# Fitting a minibinder to UreE

How can a small helical protein cover greasy side chains while satisfying the polar groups between them? That was the problem posed by this site on the Pseudomonadota urease accessory protein UreE, where hydrophobic helical surface borders loops bearing histidine and glutamate. Every structure and effect described here was predicted, and no binding measurements were involved.

Target sequence: MLILNQRTQQLATDSVALAYDERKRSRLKVTLASGAEAGIFLERGDHLHGGDKLAAEDGSAVVEILAAPEKLIEAIADSPLLFARAAYHLGNRHVPVQILPTENGGKLRFQTDHVLAEMVRGLGCSVSDAEAPFQPESGAYGGGHHHGDESATDLHNPGHGPHRSVPKIHEFKPR

Starting binder, 63 residues: MDYRGMSFDEQLFELAGEAIRTVREEPDEEARRNGAAALRVILRLLREHPEVAERVKAEFLRQ

Modelled complex:
């Protein structure tokens, strides 16, 4: 079994497609596209995103993480203010939300939840089912990826102190 | 403009103020990160409306 415990930029030699709840875990067993068995071991709070690459401890492989398509709810806002309002209210529900700006509004994706779907529909969003990779914004300060950010420096820092990249390892055995 | 007689600028100012206060007052670190991501959408919109952005800075960043 390969031990995947180090981030790398090397060219991938193998891959694995993982859904969001799997990529949140710092420890899990996976079957690679080649059929090889591997264990992923990361520090708590270190989440995986599509495009991330992990090197095997013994140097035998470089594995690319792919974001597997999964079932989601998609809310479409057709104005900038509606988009901002929907993003704000979803953020207050403490659930992962993928935020996808468009020219005149945006799309918001989240895991299936009929209460949240009705809430954003009530704000004025168009709501539908979607099947797509899920890479929500809640990891913007963790995991080492950069999202476009115009936060804190233009206005007073909205979050106090640095983001805590402290690992959150609770679910060790997905099914 | 039409929401309760509020202009676009007034609605944006109110939303930005609510979002900033919510992120500052939230005790849970992960919830603050979620709120901060949503606030970035609002901040991007504020860049397109500099008069509103100046009011937000004066109200919430003058310390």
């Amino acid at each position: 079994m390969l031990i995947l415990n180090q981030r790398t930029q090397q060219l991938a030699t193998d891959s694995v497609a993982l859904a969001y709840d799997e990529r949140k875990r710092s420890r899990l067993k996976v079957t690679l596209a080649s059929g090889a068995e591997a264990g992923i071991f990361l520090e708590r709070g270190d989440h995986l995103h599509g495009g991330d690459k992990l090197a095997a401890e013994d140097g035998s492989a470089v594995v690319e993480i792919l974001a597997a398509p999964e079932k989601l709810i998609e809310a479409i806002a057709d104005s900038p203010l509606l988009f901002a309002r929907a993003a704000y209210h979803l953020g207050n529900r403490h659930v992962p939300v993928q935020i996808l700006p468009t020219e005149n509004g945006g799309k918001l994706r989240f895991q299936t939840d009929h209460v949240l779907a009705e809430m954003v529909r009530g704000l004025g969003c168009s709501v539908s089912d979607a099947e797509a990779p899920f890479q929500p914004e809640s990891g913007a300060y963790g995991g080492g990826h950069h999202h476009g950010d115009e936060s804190a420096t233009d206005l007073h820092n909205p979050g106090h102190g640095p983001h805590r990249s402290v690992p959150k390892i609770h679910e060790f055995k997905p099914r | 403009m039409d929401y309760r007689g509020m202009s676009f600028d007034e609605q944006l100012f109110e939303l930005a103020g609510e979002a900033i206060r919510t992120v500052r007052e939230e005790p849970d670190e992960e919830a603050r990160r979620n709120g901060a991501a949503a606030l970035r959408v609002i901040l991007r919109l504020l860049r397109e409306h500099p008069e509103v952005a100046e009011r937000v800075k004066a109200e919430f960043l003058r310390q």

The binder began with helix 1 against the target's Leu81, Arg85 and Tyr88, and helix 2 spanning Pro80, Ala87, His94 and Glu137. Each candidate was made from the working design, the best so far, and compared with it. All edits were to the binder.

## Around the target's Leu81, Ala87 and Glu137

Under Leu12Gln + Leu43Ile, predicted affinity fell sharply, and the binder had no reliable placement. Leu12 had only grazed the target's Leu81, and Leu43 its Ser151 and Leu155. Such light contacts explained little, though a polar glutamine or β-branched isoleucine may have disturbed the binder's own packing.

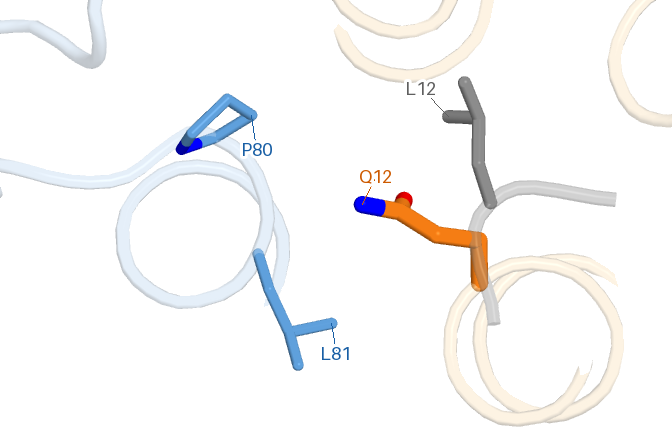
Leu12Gln beside the target's Pro80 and Leu81, with old side chains gray, new ones orange and target residues blue throughout the close-ups. Throughout, dashed lines are the polar contacts of just the one model drawn; the text counts only contacts that most of the models share.

For Gln11Arg + Glu30Lys + Arg40Glu, binding was expected to be far weaker, with no convincing pose. Gln11 had packed on the target's Leu81 and hydrogen-bonded to Arg85, while Arg40 had formed a salt bridge with Glu137 and a hydrogen bond to Tyr141. Glu30 had no steady contact. The edits at 11 and 40 each set like charges together, so either could have been costly.

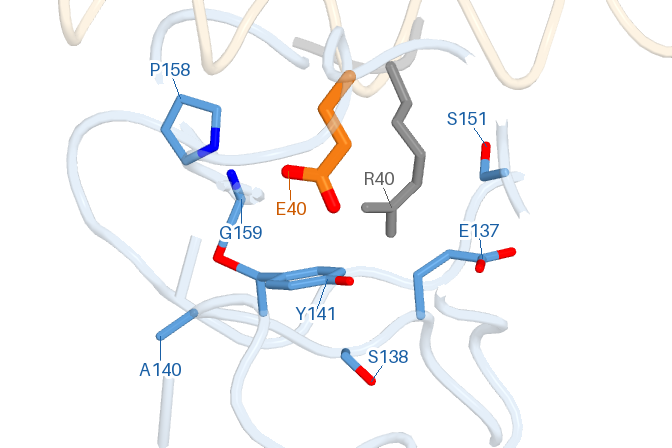
Arg40Glu near the target's Glu137 and Tyr141.

Ala37Leu + Ala38Val + Leu45Tyr seemed to hurt modelled binding badly, leaving the pose uncertain. These helix 2 positions had rested on the target's Glu137, Ala87 and Pro80, respectively. Every replacement was larger, which suggested crowding.

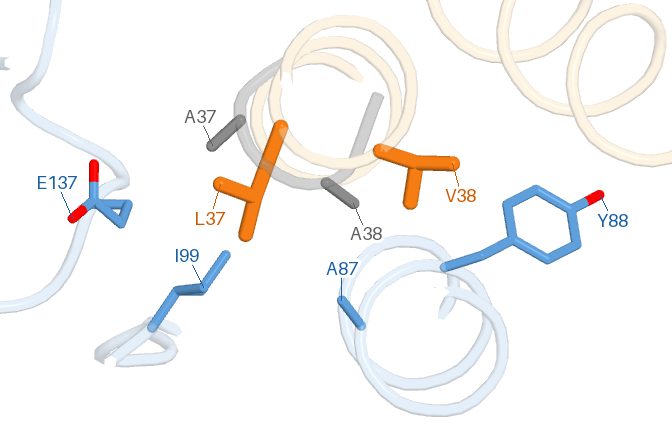
Ala38Val and Ala37Leu, laid onto the earlier pose near the target's Ala87 and Glu137.

The Phe8Tyr + Arg47Pro + Lys57Ser candidate showed much poorer predicted binding and no dependable pose. Phe8 had packed on the target's Leu81, Arg47 had brushed Glu150 and Asp154, and Lys57 had no steady partner. Proline lacks a backbone NH and can break a helix, making it a plausible but unproven culprit.

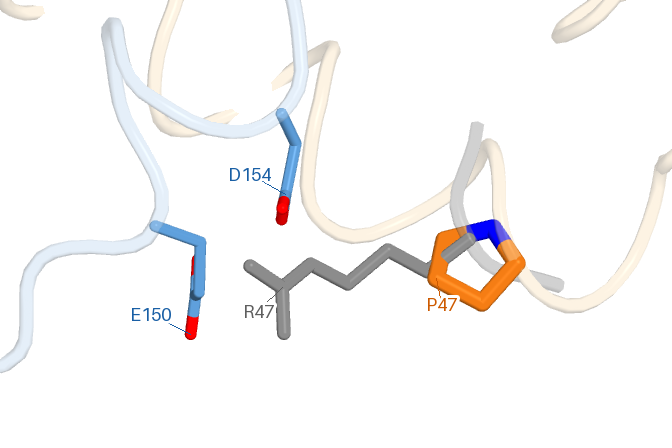
Arg47Pro, laid onto the earlier pose near the target's Glu150 and Asp154.

## The target's Tyr88 and its surroundings

For Glu18Ala + Leu61Arg, the computed verdict was essentially no change, and the working design stayed. In a shifted pose, Ala18 packed on the target's Tyr88 as glutamate had, and position 61 gained contact with His160. The charge at 18 appeared dispensable, unless Arg61 had compensated.

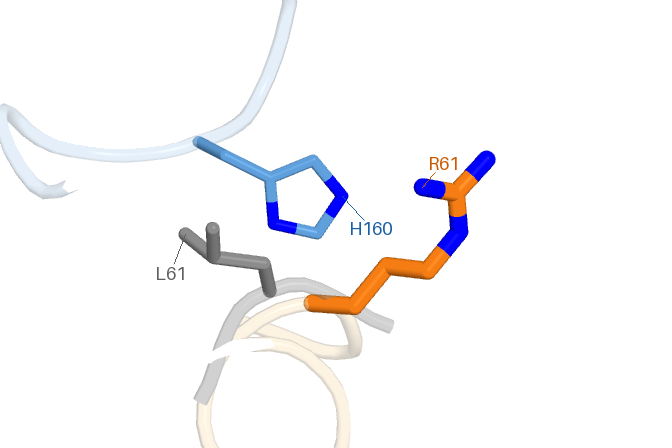
Leu61Arg beside the target's His160, with the old binder laid onto the new pose.

With Ala38Val + Arg47Glu, the modelled grip was far looser, and no pose could be trusted. Valine again added bulk where alanine had met the target's Ala87. Its recurrence suggested a tight space, but Glu47 also put a negative charge near the target's Glu150 and Asp154.

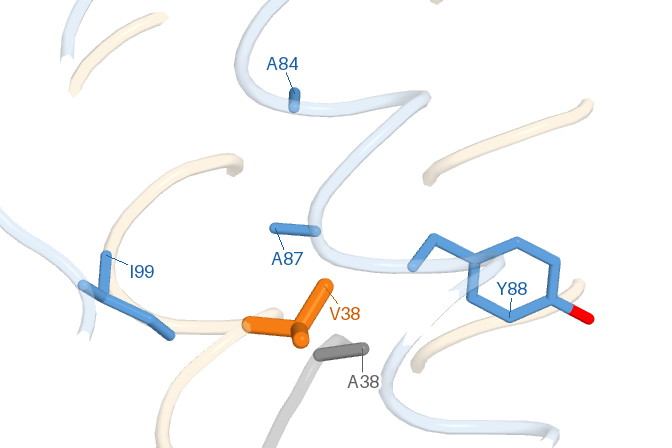
Ala38Val among the target's Ala84, Ala87, Tyr88 and Ile99.

Under Val23Arg + Glu29Tyr + Lys57Glu, predicted affinity held steady. The pose moved, but none of these positions touched the target consistently before or after, which probably explained their tolerance. The edits were not kept.

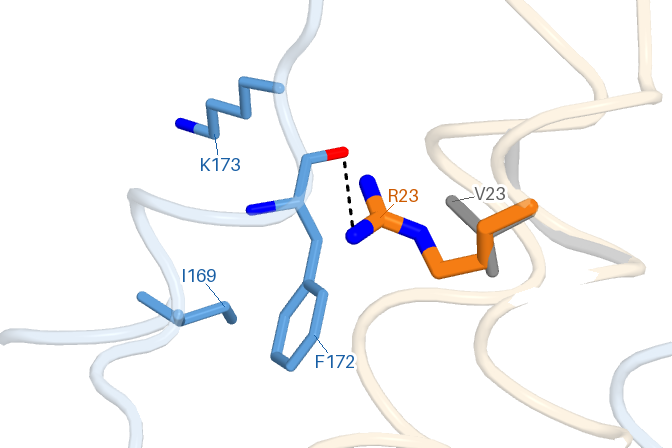
Val23Arg with the target's Ile169, Phe172 and Lys173, the old binder laid onto the new pose.

For Glu18Thr, binding was expected to be weaker. Threonine still packed on the target's Tyr88, but the pose shifted and the binder's Val41 lost the target's Ile99. Since alanine had been tolerated here, threonine's β-branching, which suits helices poorly, was a likelier cause than the missing charge.

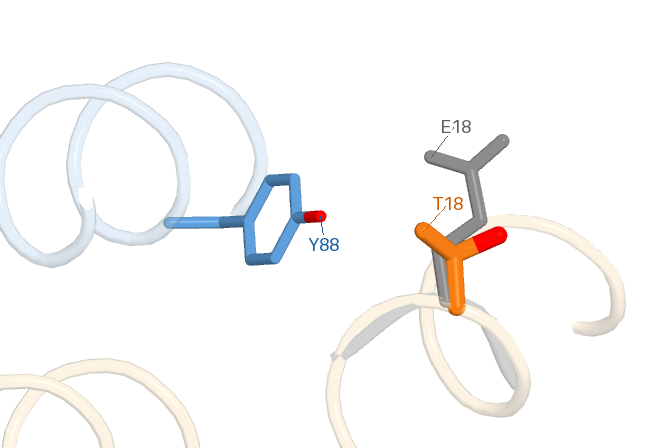
Glu18Thr against the target's Tyr88, with the old binder laid onto the new pose.

Arg40Tyr + Lys57Met + Leu61Tyr appeared very damaging to predicted binding, and the pose became unreliable. Of the original residues, only Arg40 had steady contacts, and tyrosine could not reproduce its salt bridge to the target's Glu137. As with Arg40Glu, losing that positive charge was a reasonable suspect, though it was never tested alone.

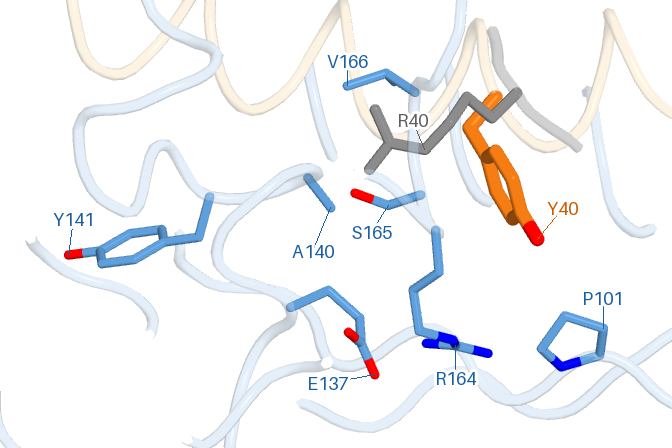
Arg40Tyr near the target's Glu137 and Tyr141.

## The binder's helix 3 and the target's His94 loop

The Phe60Met candidate showed better predicted binding and became the working design. Neither side chain made steady contact from helix 3, so contacts did not explain the gain. The pose shifted, perhaps because flexible methionine let the binder's helices settle differently.

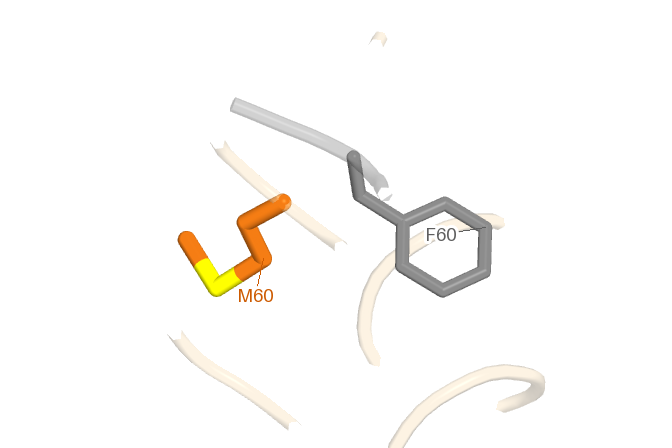
Phe60Met, with no target residue close enough to draw.

For Asn34His + Arg44Glu, the computed verdict was an improvement, and both edits were carried forward. Asn34 had only skimmed the target's Gly91, His94 and Val95. His34 packed on His94, Val95 and Pro96 and hydrogen-bonded to the Val95 backbone, its ring offering both a flat surface and polar nitrogens.

As the pose adjusted, position 44 traded a faint contact with the target's Pro101 for packing on Ile169, and the binder's Ile42 reached the target's Ala84. Histidine offered the clearer explanation, but the credit belonged to the pair.

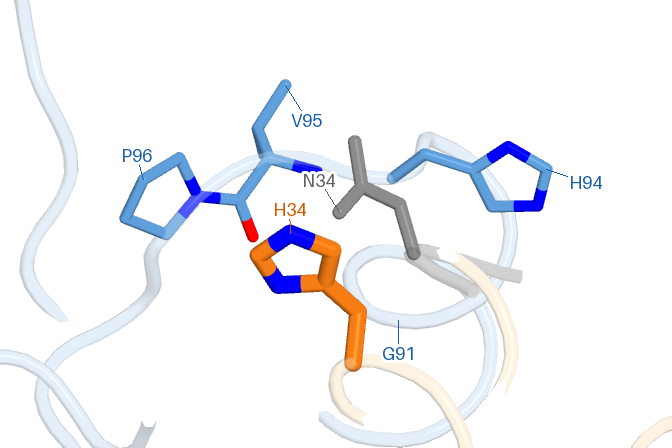
Asn34His beside the target's Gly91, His94, Val95 and Pro96.

## The face around the target's Ala84

With Val41Ile + Arg47Glu + Lys57Glu, the predicted grip loosened greatly. Ile41 kept the target's Phe83, Ala84 and Ile99 but lost Ala87. Position 47 lost its slight contact with His170, and Glu57 just reached Ser165. In the shifted pose, the binder's Ala31 and Ile42 also left His94 and Ala84. Isoleucine's extra carbon may have displaced helix 2, although the charge reversals could have contributed.

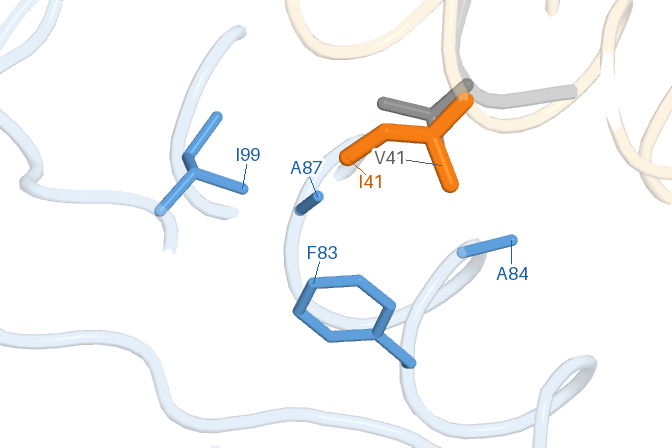
Val41Ile among the target's Phe83, Ala84, Ala87 and Ile99, with the old binder laid onto the new pose.

Under Leu15Arg + Arg33Met + Ala53Asn, computed affinity dropped steeply and no credible pose emerged. Leu15 had packed on the target's Ala84, Arg85 and Tyr88, so arginine probably forced a charge into a snug patch beside another positive charge. Arg33 had only grazed Asp149, and Ala53 had no steady contact.

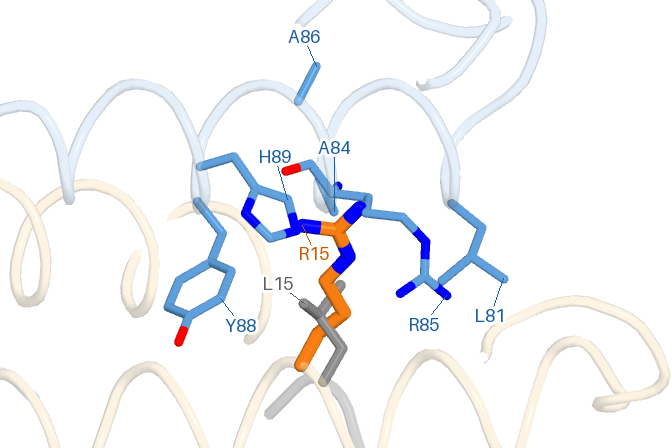
Leu15Arg, laid onto the earlier pose near the target's Ala84, Arg85 and Tyr88.

For Ala36Gly + Leu45Val + Arg47Leu, much weaker binding was expected. Val45 still packed on the target's Pro80, while positions 36 and 47 lost marginal contacts with Asp149 and His170. The pose moved, bringing the binder's Ala38 against Tyr88. These modest changes hardly explained the loss, but glycine and valine may both have destabilized helix 2.

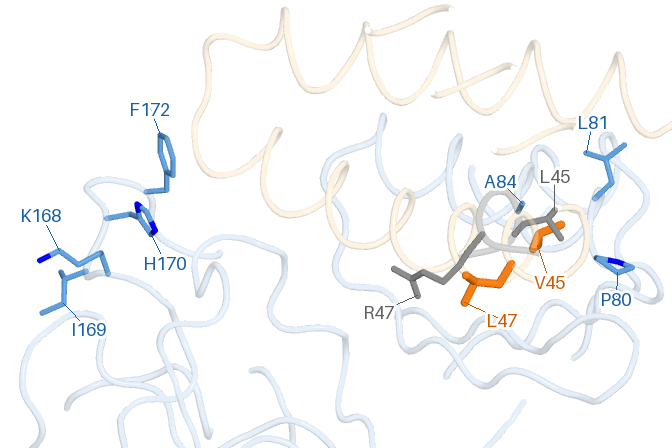
Arg47Leu and Leu45Val, with target residues including Pro80 and His170.

Ala53Ser seemed not to matter for predicted binding and was not kept. Neither residue engaged the target steadily. In the shifted pose, the binder's Leu43 gained the target's Phe172 while Ile42 lost Ala84, possibly an even trade.

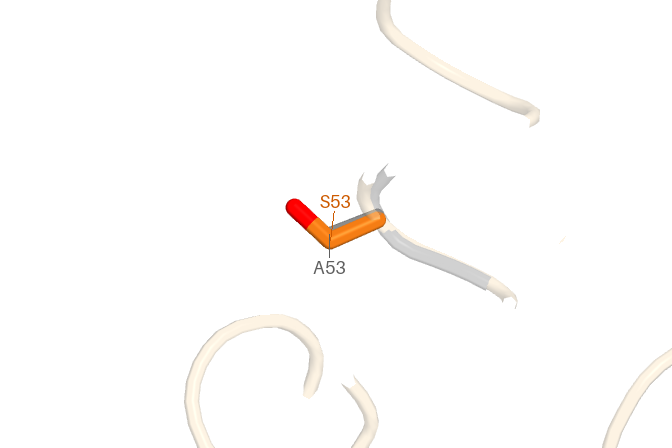
Ala53Ser, with the old binder laid onto the new pose and no target residue close enough to draw.

## From the target's Arg85 to His94

The Leu15Val + Gly35Glu + Glu54Asp candidate showed stronger modelled binding and became the working design. Val15 kept the target's Arg85 and Tyr88 but gave up Ala84. Where Gly35 had scarcely met Gly91, glutamate packed on His94 and hydrogen-bonded to it. Position 54 remained without a steady partner.

The pose shifted, costing the binder's Glu18 a hydrogen bond it had been making to Tyr88. The new hold on His94 may have outweighed these losses, though no edit was isolated.

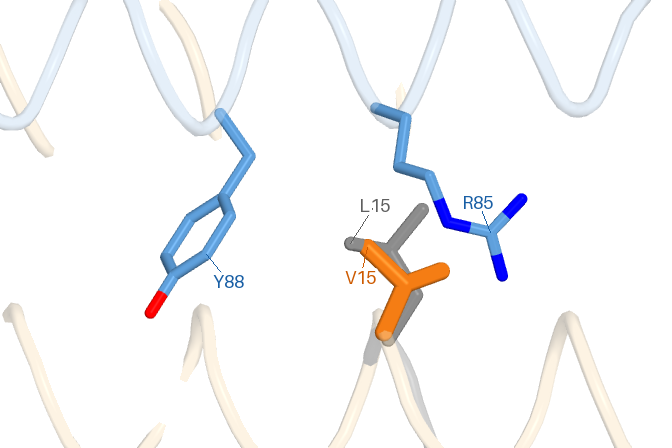
Leu15Val against the target's Arg85 and Tyr88, with the old binder laid onto the new pose.

For Phe8Glu + Gln63His, the computed verdict was little change, so neither edit was retained. Glu8 still packed on the target's Leu81, suggesting that a ring was not essential, and position 63 had no steady contact either way. As the pose moved, the binder's Met60 gained the target's Leu155 and Gln11 lost its hydrogen bond to Arg85.

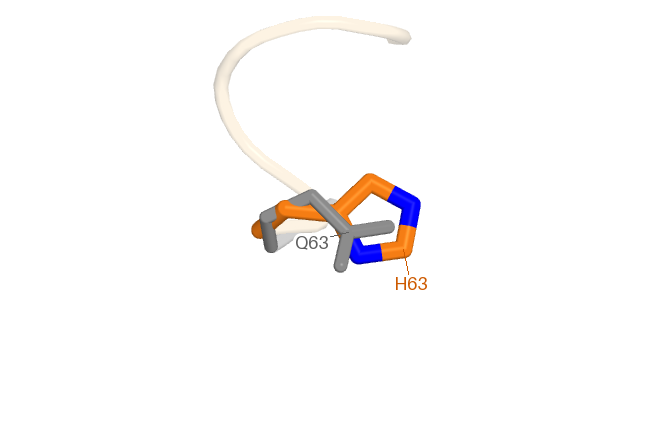
Gln63His, with the old binder laid onto the new pose and no target residue close enough to draw.

With Glu25Tyr + Ala31Gly + Glu35Asp, the predicted grip was much looser and the pose unresolved. Glu25 had no steady contact, but Ala31 and Glu35 had both engaged the target's His94. Glycine removed a packing methyl group and aspartate shortened the hydrogen-bonding arm, so together they may have released that loop.

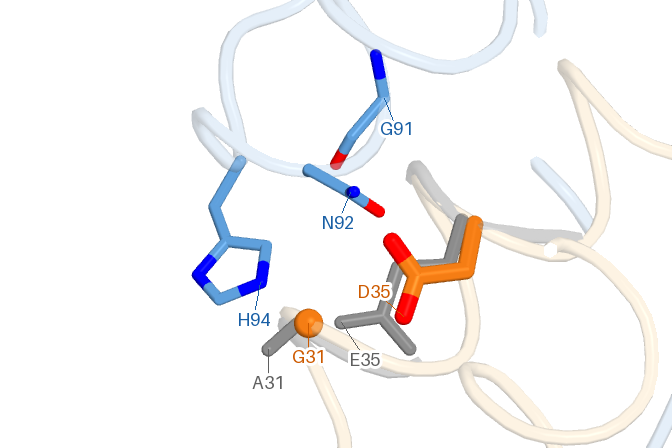
Glu35Asp and Ala31Gly, laid onto the earlier pose near the target's Gly91, Asn92 and His94.

## What this target wants from a binder

The best design carried Leu15Val + Asn34His + Gly35Glu + Arg44Glu + Glu54Asp + Phe60Met. It was predicted to bind far better than the start, with a confidently modelled interface.

Final sequence: MDYRGMSFDEQLFEVAGEAIRTVREEPDEEARRHEAAALRVILELLREHPEVADRVKAEMLRQ

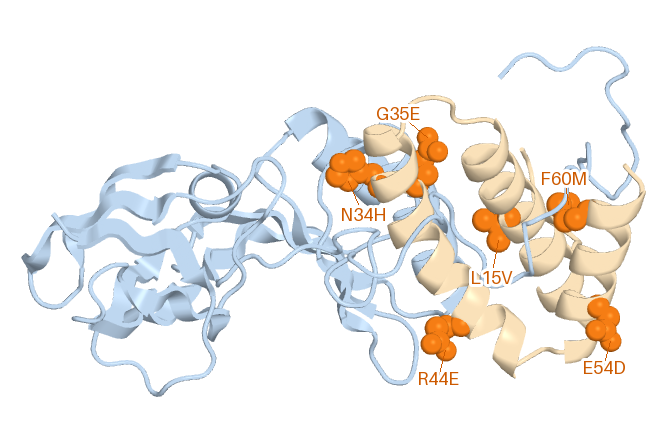
The whole final complex, with the target pale blue, the binder pale orange and side chains that differ from the start as orange spheres.

The predictions favored a compact hydrophobic center. On the binder's helix 2, that meant Ala38 against the target's Ala87, Val41 against Phe83, Ala84, Ala87 and Ile99, Ile42 against Ala84, and Leu45 against Pro80. On helix 1, it meant a nonpolar residue at 15, with Glu18 and Ala19 also covering the target's Tyr88.

Around that center, they favored matched polar partners: the binder's Gln11 for the target's Arg85, Thr22 for Tyr88, and Arg40 for Glu137. The His94 loop was best served by Ala31, a hydrogen-bonding ring at 34 and a glutamate's reach at 35. Methionine was preferred to phenylalanine at 60, despite making no steady contact.

The predictions argued against threonine at 18 and, less directly because edits came in groups, against extra bulk at 37, 38 or 41, arginine at 11 or 15, replacing Arg40 or Arg47, and introducing glycine or proline into helix 2.